The target is the TLP18.3, Psb32 and MOLO-1 founding protein of phosphatase, from Polynucleobacter.

Target sequence: MLNVSRLFKHLFATSRQTKKYFSTLSLQQIESAIARSEIGHSGQIQVVIETSLSPYALFHHQSPRERAIEVFSLQKIWDTEHNNGVLIYLLMADQAIEIIADRGIHQLVGDGFWQTTCSKIEKQLRNGAFQEGVLAGIHEIDQILREFYPSKLITPNELSDQPVII

Starting antibody Fv, with the heavy chain (HC) and light chain (LC) each numbered sequentially: VH: EVKLQESGPSLVKPSQTLSLTCSVTGDSIGKARGSWIRQFPGNRLEYMGFVNYRGNTYYNPSLKSRISITRDTSKNQYYLDLNSVTTEDTAVYYCANFMDEYWGQGTTVTVSS VL: DIELTQSPATLSVTPGNSVSISCRASQSLLNDLGVNLLFWYQQKSHESPRLLIKYAFLLESGIPSRFSGSGSGTDFTLSINSVETEDLAVYFCQQNLQLPYTFGGGTKLEIK

The two are predicted to dock like this:
Amino acid sequence: MLNVSRLFKHLFATSRQTKKYFSTLSLQQIESAIARSEIGHSGQIQVVIETSLSPYALFHHQSPRERAIEVFSLQKIWDTEHNNGVLIYLLMADQAIEIIADRGIHQLVGDGFWQTTCSKIEKQLRNGAFQEGVLAGIHEIDQILREFYPSKLITPNELSDQPVII
Amino acid sequence: EVKLQESGPSLVKPSQTLSLTCSVTGDSIGKARGSWIRQFPGNRLEYMGFVNYRGNTYYNPSLKSRISITRDTSKNQYYLDLNSVTTEDTAVYYCANFMDEYWGQGTTVTVSS
Amino acid sequence: DIELTQSPATLSVTPGNSVSISCRASQSLLNDLGVNLLFWYQQKSHESPRLLIKYAFLLESGIPSRFSGSGSGTDFTLSINSVETEDLAVYFCQQNLQLPYTFGGGTKLEIK
């Protein structure tokens, strides 16, 4: 059954609204945060921001998490030398944030940790705190990666630090 | 649901070692650091230190030669030892886990002769 | 050590009114990732501290939306909109930027 309210949110979501919250300056600050974080650990972080889902995805009731998993695969985050990629995915129309990590990282923090972190940030997205939410997410990931995957050597940057808007 | 419970003596004599145990249920301590915080009479809070999952420690310089924080993952416990206590160490002692999001209920320790 | 100065030390309020509690840090709490490492705790009588807000703004799970946090750098505010009687507590700010982590002196909220 298609959710009519969700359909309207996605139909009326615009890339202009996305750019309002994620200006060139905001994207540069997010890129800088990723680059600074990666100095201290061997993990790789990518941020993807999507305005809305396709009508096909909405008809099939694709959740923000299901889409994040699909994006994780499409961005080939698995294709890092040490299987240490982490995706932060933001779906603007649903005001949803998801964190998808390689299995090893996921197992270290437990099944509910990412969901709890995402839920806290999502509550604040309703107040327009989108950049702050993404930066908080990067910080949470940074703390985990520094604790479990500290860098003893300079690690090649295998994923782009630049946020991707799709 | 993560729960932390402090245990140990409630009365310790000056110059002795205060030893406390923090028992964690509901999740493994292998995921996060274990911290100790104390609250003096009059509400002042002091961060004492932590041990992380790899066994690395940090100790507040105010306590540096007196404090030891350890962990035992097989028992799912953290430990605090504070040597050479004085009456100024009278406080409520808390353990905390998972980036200090989960606190125990605290245990009152009085240092008195 | 980073000093945190809270004001006021005590605050009395009638239920339904709003209050603000200030925390001032001796140096900026903004880290190099753009996150303010300032935390707010609530401690009710005979209870342990309870985390309310992370990173100056991020409300913890299960905390009522009448609580909010704001500020950046050195100046931070905890706001309680439409105070309820259950909000009787001491409130502490804490910084997590630099070891040793430090706490503010506390603000006692009294309900008239």

Nothing here is measured in the lab; the structures and binding effects are all computational predictions.

The first variant is LC G34F/V35Y, and the modelled interaction gets much weaker than in the starting design, which remains the reference. In CDR-L1, LC Gly34 grazes target Leu135, while LC Val35 rests against target Leu135 and His139. The variant has no reliable pose. Two aromatic rings may be too bulky this close to the helix, though neither can be blamed individually.

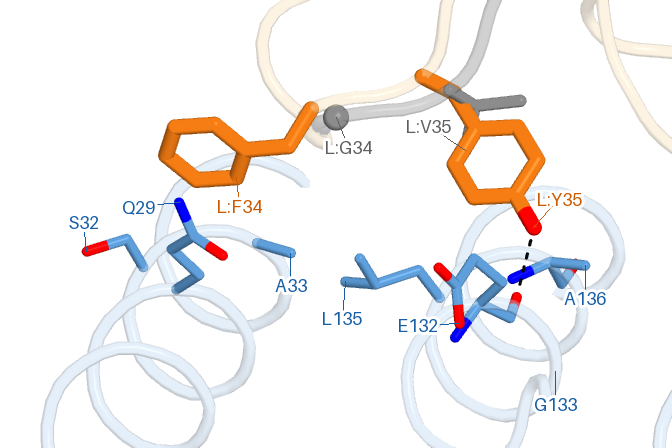
LC G34F/V35Y near target Ala33, Glu132 and Leu135, with old side chains in gray, new ones in orange and target residues in blue. Each close-up shows one of several predicted models, with close polar atoms joined by dashes; the text follows the consensus of the predictions, so the two can differ.

HC K31S is predicted to be harmful. This CDR-H1 lysine brushes target Leu108, Val109 and Phe148, whereas serine makes only glancing contact with target Glu147 and Phe148. Lysine's long aliphatic stem may cover the hydrophobic patch better, but such faint contacts are thin evidence.

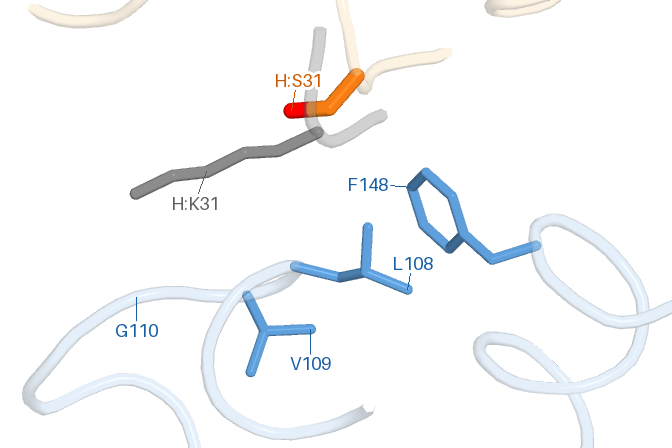
HC K31S beside target Leu108, Val109 and Phe148.

HC F98Y/LC F57I is far inferior by the score. HC Phe98 in CDR-H3 has no consistent target contact in the reference, but LC Phe57 in CDR-L2 lies against target Gln124, Glu132 and Ala136. The variant cannot be placed with confidence. Branched isoleucine may be a poor substitute for that flat ring, or the added HC hydroxyl may be hard to accommodate.

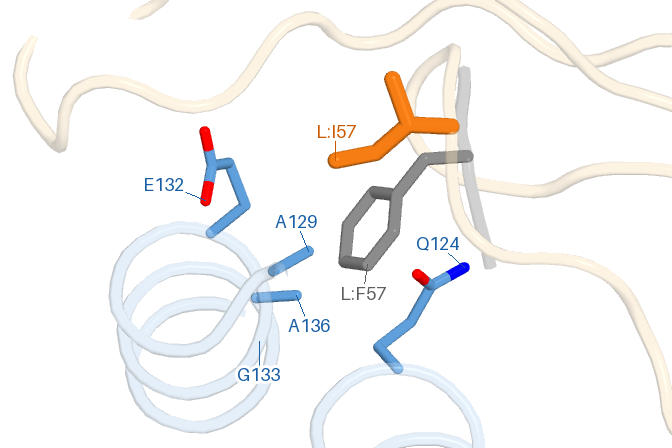
LC F57I with target Gln124, Glu132 and Ala136.

LC N31H is computed to be strongly unfavorable. The CDR-L1 asparagine hydrogen-bonds to target His139, and with histidine there is no dependable pose. An imidazole can also form hydrogen bonds, so the difficulty is plausibly its size and geometry.

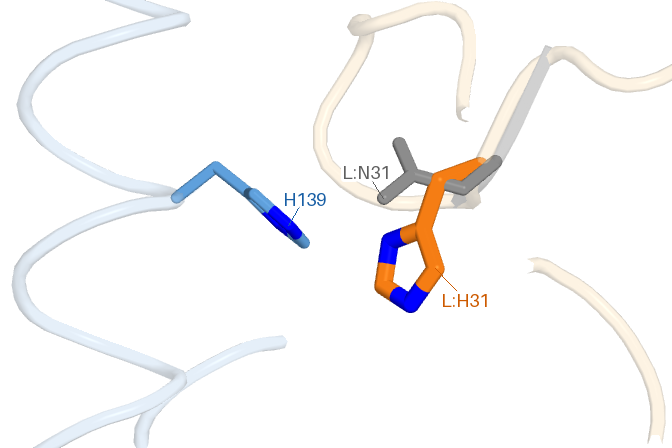
LC N31H next to target His139.

With LC L58F, the modelled interaction becomes far weaker. The CDR-L2 leucine nestles against target Lys120 and Ile121, while the phenylalanine variant yields no trustworthy complex. Both side chains are hydrophobic, which suggests that shape and available room matter here.

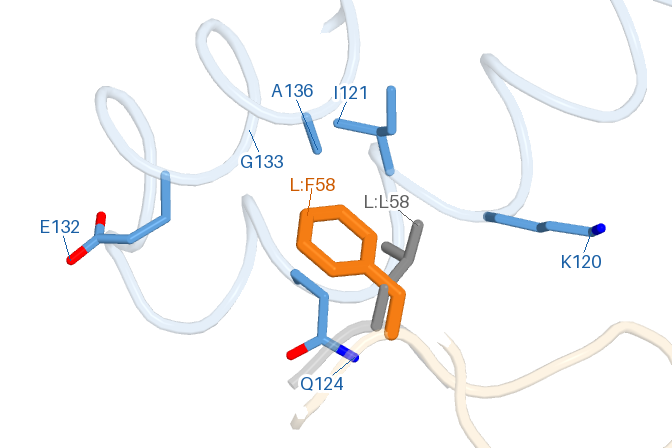
LC L58F among target Lys120, Ile121, Gln124 and Ala136.

HC F98H comes out inferior by the score. Neither ring contacts the target steadily, yet the pose shifts and HC Arg54 loses its packing against target Pro150. The phenylalanine may help position the loops in a way the more polar histidine cannot.

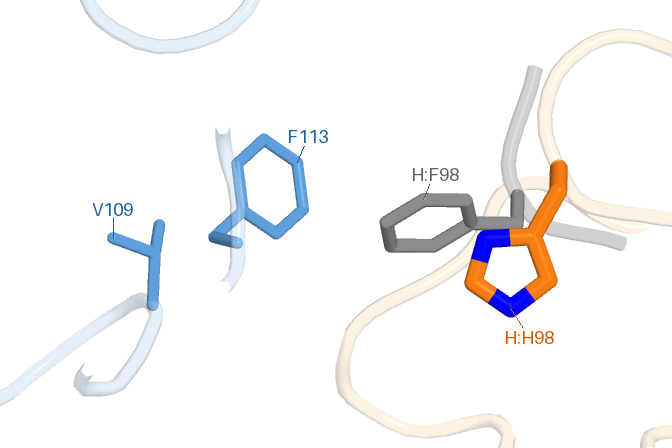
HC F98H with target Val109 and Phe113.

HC G34R/D100L is predicted to be helpful, and this variant becomes the reference. Neither position, in CDR-H1 and CDR-H3 respectively, has a lasting target contact before or after. The differences appear elsewhere: HC Ile29 now meets target Val109 and Phe113, and HC Ala32 meets target Glu147, while LC Val35 loses contact with target His139. Replacing a flexible glycine and removing a negative charge may reshape the heavy-chain loops so that their hydrophobic residues reach the target. The contribution of each replacement is unresolved.

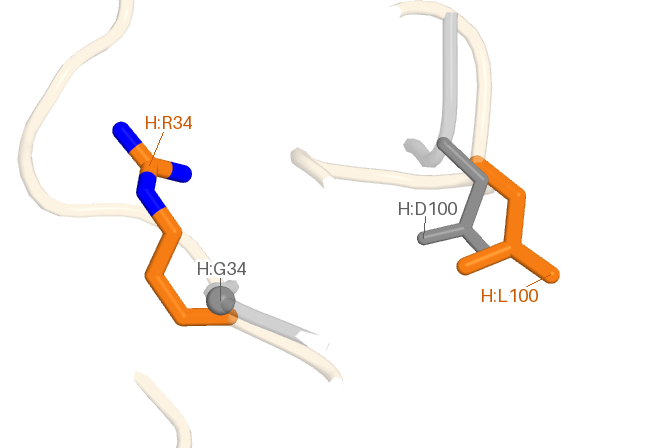
HC G34R/D100L, with no target residue near enough to be drawn.

On this new background, HC M99Q is predicted to be very harmful. The CDR-H3 methionine lies along target Gln143, and the glutamine variant finds no convincing pose. The two side chains have similar reach, so the site probably prefers a nonpolar thioether to an amide that needs hydrogen-bond partners.

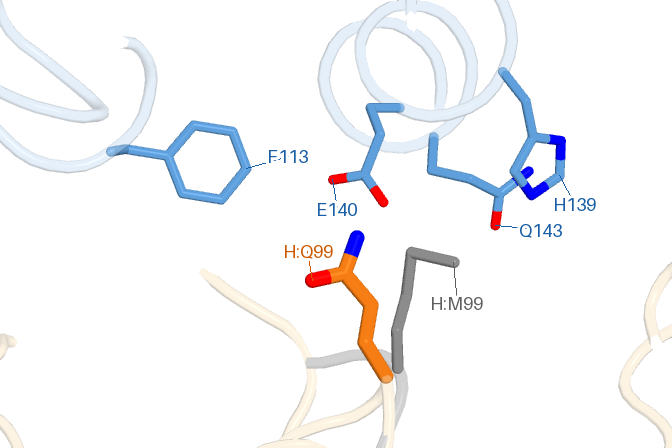
HC M99Q overlaid on the reference pose, near target Phe113, Glu140 and Gln143.

The modelled interaction gets weaker with HC Y53H. In CDR-H2, the tyrosine sits against target Glu147 and Phe148, with a backbone hydrogen bond to the glutamate. Histidine keeps that packing and hydrogen-bonds to both the backbone and side chain of target Glu147, and HC Lys31 gains contact with target Phe148. However, HC Ile29 leaves target Val109 and Phe113, and HC Ala32 leaves target Glu147. The lost CDR-H1 packing seems to outweigh the local polar gain.

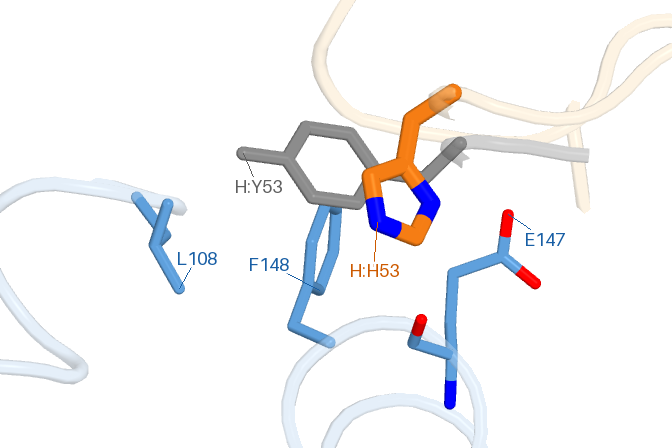
HC Y53H beside target Leu108, Glu147 and Phe148.

LC D32Y/G34S is computed to be highly unfavorable. In the reference, LC Asp32 leans on target Arg36 and LC Gly34 just reaches target Leu135; the variant's placement is uncertain. Losing the negative charge beside the arginine could be responsible. So could losing the glycine, whose replacement has again come paired with another change.

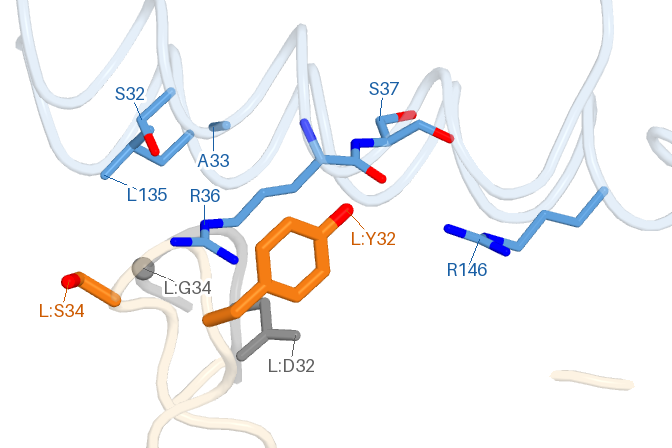
LC D32Y/G34S overlaid on the reference pose, near target Ala33, Arg36 and Leu135.

For HC Y53R/F98Y, the result is far inferior by the score. HC Tyr53 engages target Glu147 and Phe148, and in the current reference HC Phe98 also rests on target Gln143 and Ile144. No credible pose emerges to show new contacts. Arginine might seem suited to a nearby glutamate, but it gives up the aromatic ring. HC F98Y also appeared in an earlier poor pair, so either replacement could be at fault.

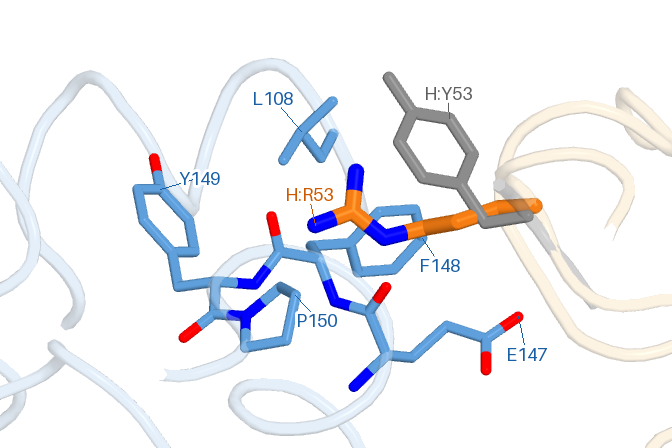
HC Y53R overlaid on the reference pose, near target Glu147, Phe148 and Pro150.

HC N56D is computed to be favorable and is carried into the reference. This CDR-H2 position makes no persistent target contact as either residue. Elsewhere, HC Phe98 gains packing against target Glu147 and LC Val35 regains target His139, while LC Leu58 loses a contact with target Gln124. Aspartate adds a charge with little change in shape and might adjust the loop, but the contacts do not establish a cause.

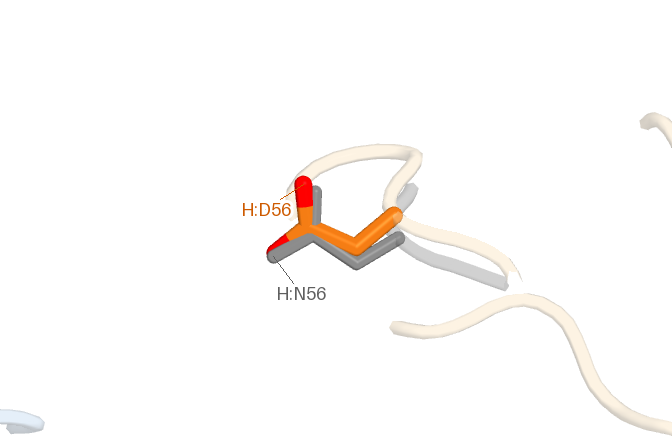
HC N56D, with no target residue within drawing range.

LC D32G makes the modelled interaction weaker than in the updated reference. The aspartate's packing against target Arg36 gives way to a hydrogen bond from the glycine backbone. That bond apparently does not repay the loss of an oppositely charged side chain, and glycine may also loosen CDR-L1.

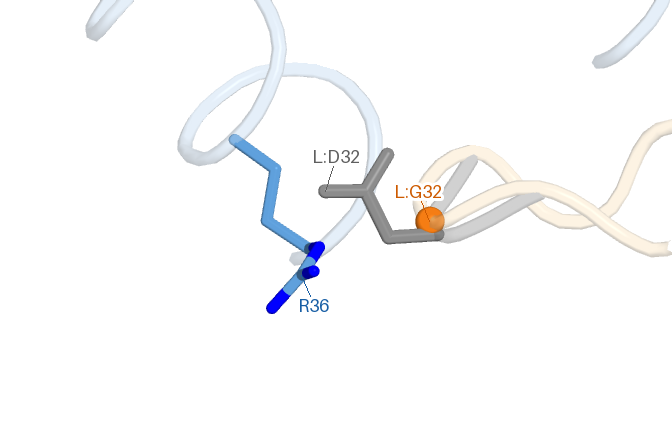
LC D32G next to target Arg36.

The prediction for HC R54A/LC N36Q is that it is severely harmful. HC Arg54 in CDR-H2 hydrogen-bonds to the backbone of target Glu147 and lies against target Pro150, whereas LC Asn36 in CDR-L1 has no regular target contact. The variant has no reliable binding mode. Truncating the arginine is the more obvious suspect, although the longer glutamine could disturb its own loop.

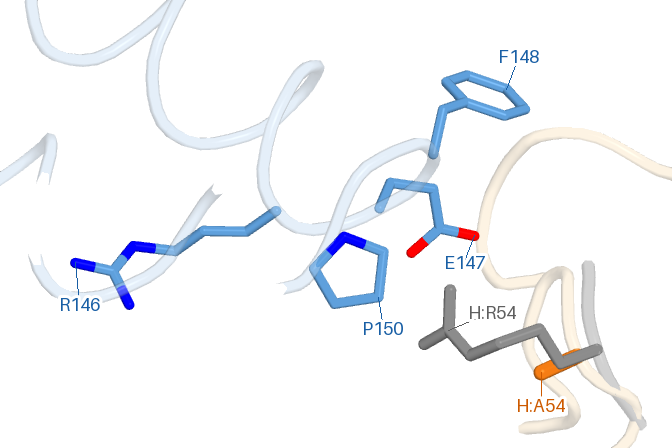
HC R54A overlaid on the reference pose, near target Arg146, Glu147 and Pro150.

The best design overall is HC G34R/N56D/D100L with an unchanged LC. It is superior to the start by the score, and its interface is predicted with moderate confidence.

Final sequence: VH: EVKLQESGPSLVKPSQTLSLTCSVTGDSIGKARRSWIRQFPGNRLEYMGFVNYRGDTYYNPSLKSRISITRDTSKNQYYLDLNSVTTEDTAVYYCANFMLEYWGQGTTVTVSS VL: DIELTQSPATLSVTPGNSVSISCRASQSLLNDLGVNLLFWYQQKSHESPRLLIKYAFLLESGIPSRFSGSGSGTDFTLSINSVETEDLAVYFCQQNLQLPYTFGGGTKLEIK

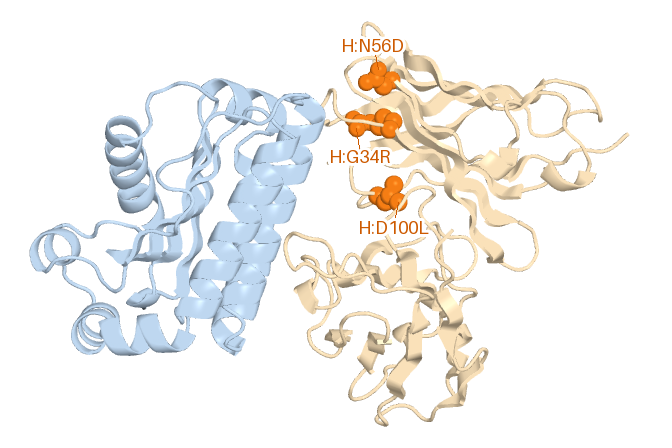
The whole final complex, with the target in pale blue, the binder in pale orange and the side chains of HC G34R/N56D/D100L as orange spheres.

For this target, the predictions favor a binder that covers the helical stretch from target Glu132 to Phe148 with closely fitted, largely hydrophobic side chains. On the HC, that means aromatic Tyr53 against target Phe148, Phe98 against target Gln143, Ile144 and Glu147, and nonpolar Met99 against target Glu140 and Gln143. HC Ile29 extends the packing to target Val109 and Phe113. Target Glu147 also takes a salt bridge from HC Arg33 and a hydrogen bond to its backbone from HC Arg54.

On the LC, the predictions favor keeping aromatic Tyr55 and Phe57 around target Ala136, aliphatic Leu33, Val35 and Leu37 around target His139, and Leu58 at target Lys120 and Ile121. Charges are matched, with LC Asp32 beside target Arg36, LC Lys54 at target Glu140 and LC Glu60 at target Lys120. Several of these preferences rest on modelled contacts alone.

The predictions argue against extra bulk in the contacting LC loops, more polar residues at HC 98 and 99, and trading packing for a hydrogen bond. They favor keeping the contact residues and tuning the loop positions around them, as with HC Arg34 and Leu100 together, and HC Asp56.